Client: My target is prefoldin subunit beta from Candidatus Thermoplasmatota. The site lies mainly along helices rich in glutamine and basic residues.

Target: MNIDDLPPQVQNQLQQFQQFQQQLQIVAQQRQQIERQLQDTDNALKELEKTEKDTPVFKNVGSILIKKDGSAVKKELEDKKERLEVRQKTMEKQENSLKEKVQELQSSLQQALSGGGAGAGAGGPQAG

Starting antibody Fv: VH: EVTLKESGPALVKPTQTLTLTCTFSGFPIILYFMEMGWIRQPPGKALEWLANIDFNDNKHYNPSLKNRLTISKDTSKNQVVLTMTNMDPVDTATYYCARFFPFGEDVWGQGTMVTVSS VL: DIQMTQSPSSLSASVGDRVTITCLASEDVIKQVAWYQQKPGKAPKLLIFAASNLASGVPSRFSGSGSGTDYTLTISSLQPEDFATYYCQQRLYIPYTFGGGTKVEIK

Consultant: Structures and outcomes here are computed, not measured: each verdict comes from scoring a predicted interface. Numbering is sequential along each chain. Binder residues carry VH or VL, and unprefixed residues are the target's. The reference is the best design so far.

Client: What do VH P102R and VL R91K do?

Consultant: The predicted effect is neutral, so the reference stays. VH P102 packs against Q94 and hydrogen-bonds to Q30 through its backbone. Arginine instead lies against the like-charged R87, but the pose shifts, and new contacts from its neighbors may compensate. Either residue at VL 91 only grazes R87.

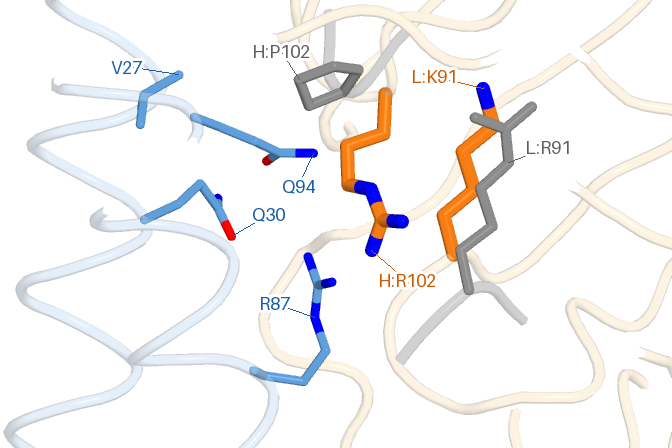
VH P102R and VL R91K near Q30, R87 and Q94, with old side chains gray, new ones orange and target residues blue. Each close-up shows one of several predicted models, with close polar atoms joined by dashes; some don't hold up in repeat predictions, and the text doesn't count them.

Client: And VH E35R with VL L92H and VL Y93G?

Consultant: That mutant is far inferior by the score. In the reference, VH E35 hydrogen-bonds to Q94, VL L92 rests against I34 and R87, and VL Y93 against R83 and L84. The mutant cannot be placed reliably, so lost packing and charge repulsion are only plausible causes.

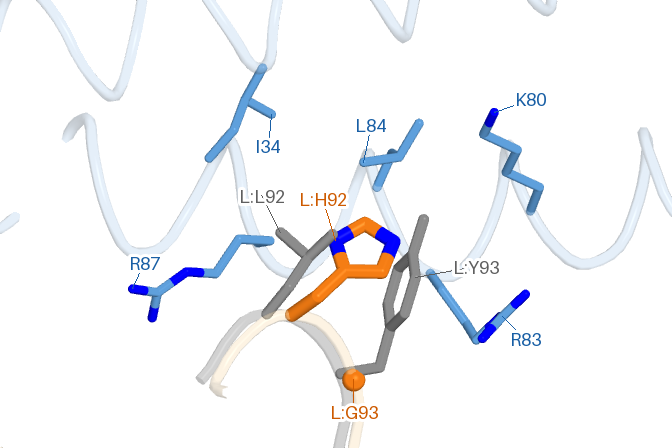
VL L92H and VL Y93G, overlaid on the reference pose, near I34, R83, L84 and R87.

Client: What about VH F55A, VH H60F and VH F101V?

Consultant: They are predicted to boost binding, giving a new reference. VH F55 only brushes S97 beforehand, and none of the new residues holds a steady contact. Elsewhere, VH F103 gains L98 and VL A50 gains Q30, while VH I30 leaves F20. The benefit looks indirect.

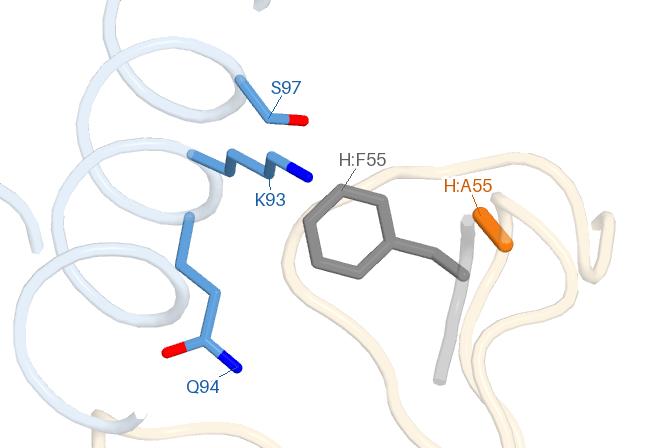
VH F55A near K93, Q94 and S97.

Client: How do VH N56Q, VL I30F and VL Q32L fare?

Consultant: This mutant underperforms in silico. VH 56 still skims K93. Phenylalanine at VL 30 keeps Q33 and Q37 but exchanges I34 for R36, while leucine at VL 32 trades a hydrogen bond to Q30 for packing against Q30 and I34. VH E105 also loses its bond to Q23. No single mutation can be blamed.

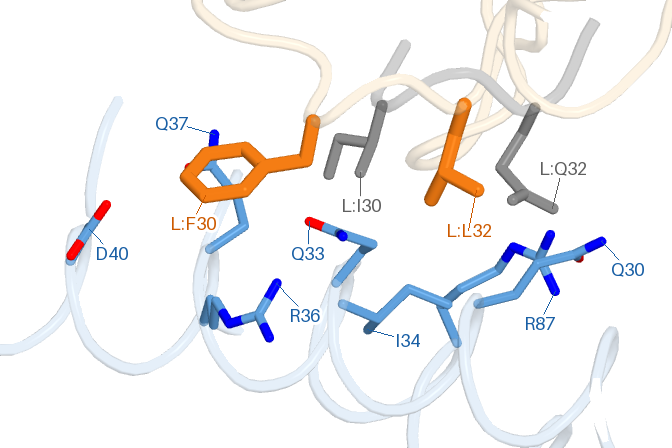
VL I30F and VL Q32L near Q30, Q33, I34, R36 and Q37.

Client: VH Y32T with VH E35K?

Consultant: The predicted effect is strongly negative. Threonine still hydrogen-bonds to S97 but lacks the tyrosine's packing there. VH E35 lightly touches T90 and Q94, whereas lysine puts a positive charge near R87, where repulsion seems likely.

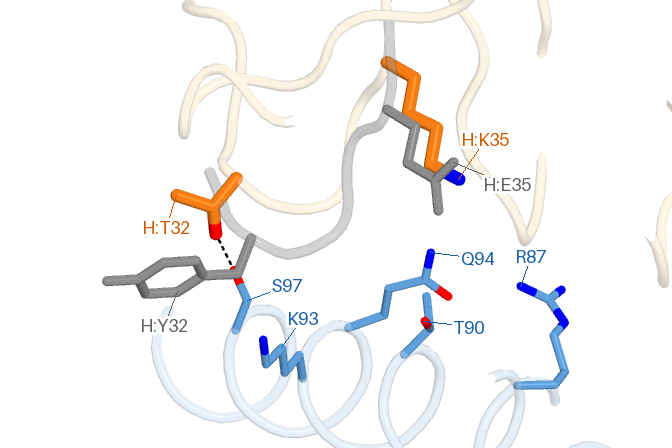
VH Y32T and VH E35K near R87, T90, Q94 and S97.

Client: What happens with VH F103Y, VL E27P and VL I30Y?

Consultant: They are predicted to diminish binding sharply. In the reference, VH F103 contacts Q23 and L98, VL E27 forms a salt bridge with R83, and VL I30 nestles against Q33, I34 and Q37. Proline cannot keep that bridge, but without a dependable pose the cause stays open.

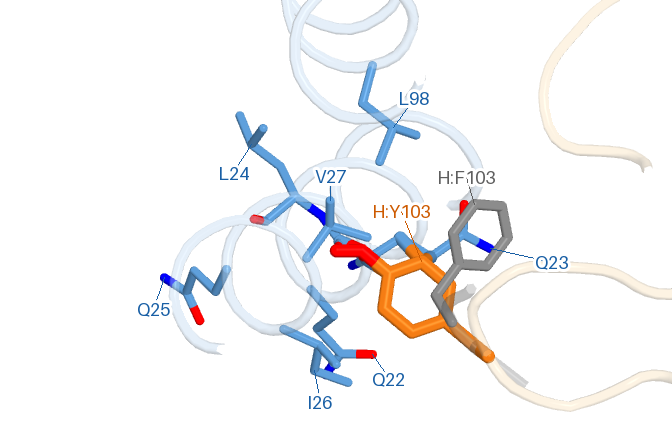
VH F103Y near Q23, I26, V27 and L98.

Client: And VH F103Y paired with VH F33Y?

Consultant: That is level by the score, and the reference stands. Both rings keep their partners: Q94, S97 and L98 for VH 33, and Q23 and L98 for VH 103. The hydroxyls seem tolerated, which points to the VL mutations in the previous mutant.

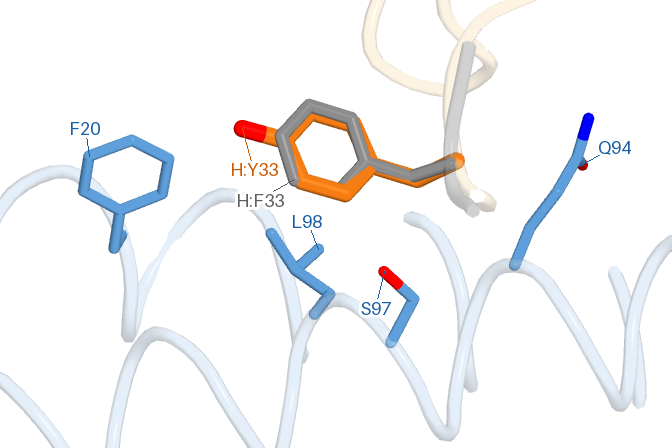
VH F33Y near Q94, S97 and L98.

Client: What of VL I30N, VL K31L and VL L92W?

Consultant: The mutant underperforms badly in silico and has no trustworthy pose. VL K31 hardly reaches Q33, but VL I30 and VL L92 both lean on I34, the latter also on L84 and R87. A polar asparagine and a bulky tryptophan may suit this hydrophobic patch poorly.

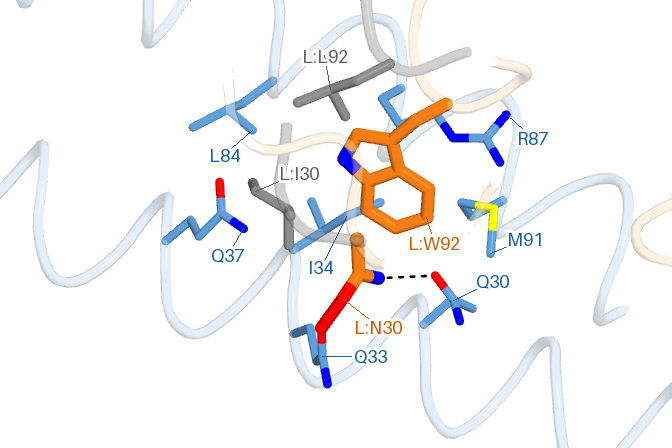
VL L92W and VL I30N near I34, Q37, L84 and R87.

Client: VL N53F with VL Y93Q?

Consultant: By the score, it is far inferior. Phenylalanine makes fuller contact with I26. Glutamine hydrogen-bonds to R83 but gives up the tyrosine's packing against L84, and VL L92 loses R87. The new bond apparently cannot replace the ring, although VL N53F may share the blame.

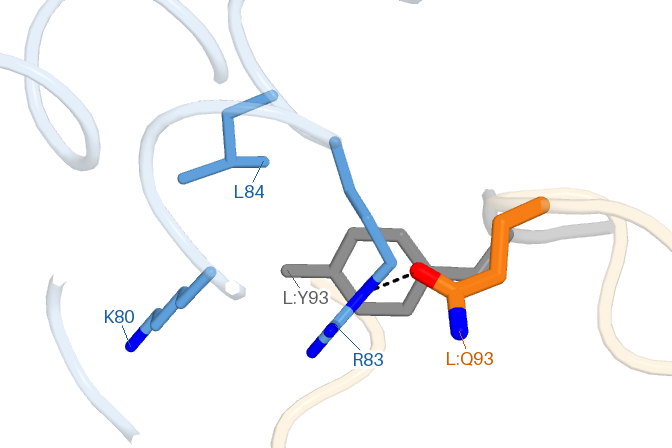
VL Y93Q near K80, R83 and L84.

Client: How about VL E27P with VL Y93D?

Consultant: The predicted effect is heavily negative. The salt bridge to R83 passes from VL 27 to the new aspartate, but the tyrosine's packing against R83 and L84 disappears, as does VL L92's against I34. Charge pairing alone seems insufficient here.

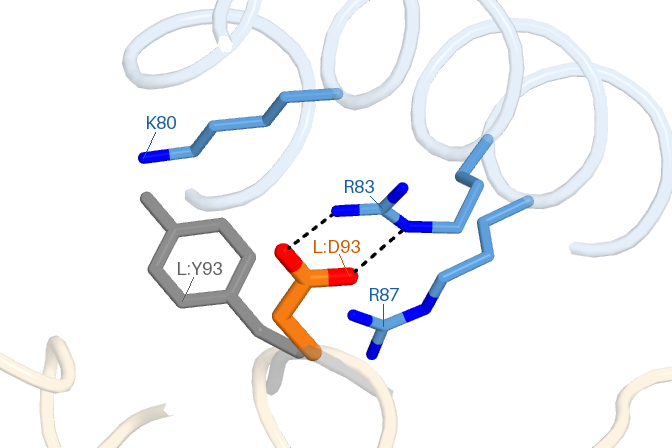
VL Y93D near K80, R83 and R87, with the old binder overlaid on the new pose.

Client: What do VH F103N and VL K31Q do?

Consultant: This mutant outperforms in silico and becomes the reference. Asparagine leaves L98, stays against Q23 and hydrogen-bonds to Q19 and Q22. Glutamine at VL 31 turns a glancing contact with Q33 into a hydrogen bond. Amides both donate and accept such bonds, which probably suits this glutamine-rich helix. The pose also shifts, so the credit cannot be divided.

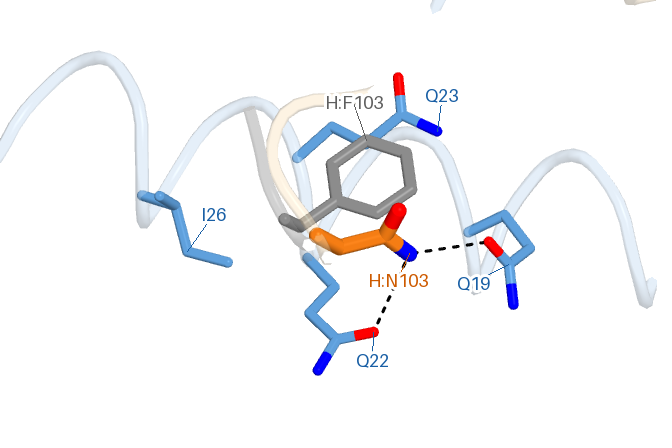
VH F103N near Q19, Q22 and Q23, with the old binder overlaid on the new pose.

Client: And VL Q32L with VL I94P?

Consultant: The pair is superior by the score and is carried forward. Leucine gives up a hydrogen bond, by now to R87, to lie against Q30 and I34. VL 94, previously without a steady partner, gains a backbone hydrogen bond to R83, perhaps because proline restrains the loop. VL D1 takes over the R83 salt bridge from VL E27. Since VL Q32L also appears in an inferior mutant, its value may depend on context.

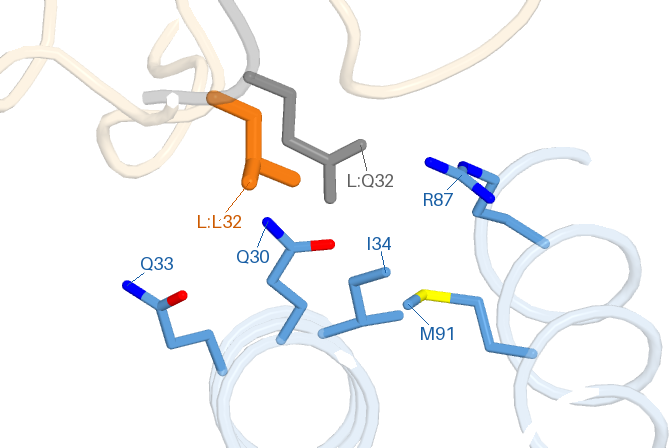
VL Q32L near Q30, I34 and R87.

Client: What about VL I30L and VL Y96W?

Consultant: Predicted binding is about unchanged, so neither is kept. Leucine reproduces isoleucine's contacts with Q33, I34 and Q37, and either ring at VL 96 merely grazes R87.

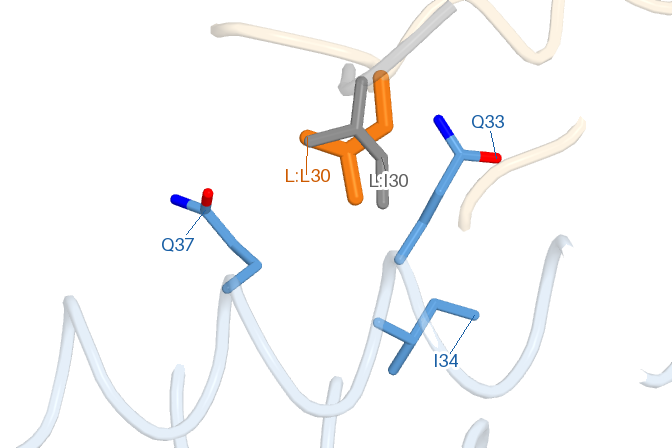
VL I30L near Q33, I34 and Q37.

Client: VH N58L with VL Y96F?

Consultant: The mutant roughly ties in silico, leaving the reference in place. Leucine sits against T90 as asparagine does, and phenylalanine packs more fully against R87 without evident benefit.

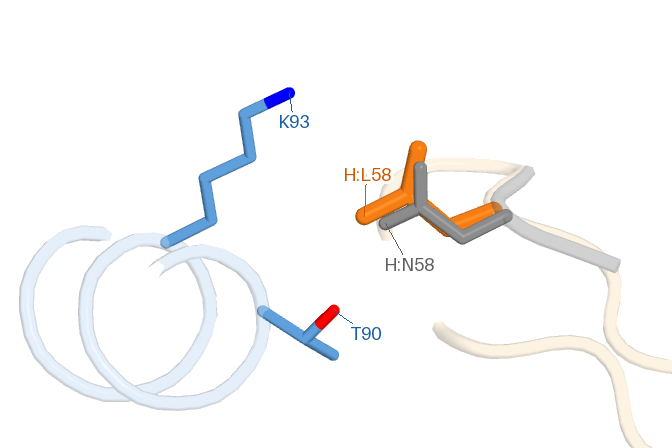
VH N58L near T90 and K93.

Client: Which design ranks highest overall?

Consultant: The one carrying F55A, H60F, F101V and F103N in VH, with K31Q, Q32L and I94P in VL. It is far superior to the start by the score, and its interface is confidently predicted.

Its sequences: VH: EVTLKESGPALVKPTQTLTLTCTFSGFPIILYFMEMGWIRQPPGKALEWLANIDANDNKFYNPSLKNRLTISKDTSKNQVVLTMTNMDPVDTATYYCARFVPNGEDVWGQGTMVTVSS VL: DIQMTQSPSSLSASVGDRVTITCLASEDVIQLVAWYQQKPGKAPKLLIFAASNLASGVPSRFSGSGSGTDYTLTISSLQPEDFATYYCQQRLYPPYTFGGGTKVEIK

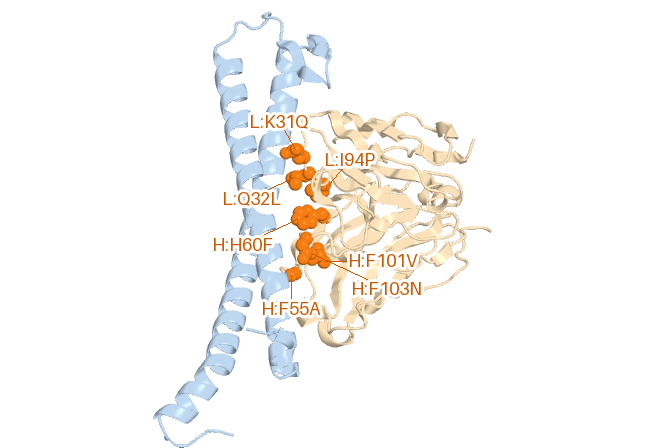
The final complex, with the target pale blue, the binder pale orange and side chains differing from the start as orange spheres.

Client: So what does this target want from a binder?

Consultant: The predictions favor an amide at VH 103 facing Q19 and Q22, with compact VH V101 and VH P102 against Q23. They favor aliphatic side chains at VL 30 and VL 32 around I34, leucine at VL 92 against L84, and tyrosine at VL 93 across R83 and L84, followed by proline. Acidic VL D1 and VL E27 pair with R83 and K80.

They disfavor a positive charge at VH 35, proline at VL 27, aromatic or polar replacements at VL 30 and VL 92, and losing the ring at VL 93. Every mutant combines mutations, so each preference remains an inference.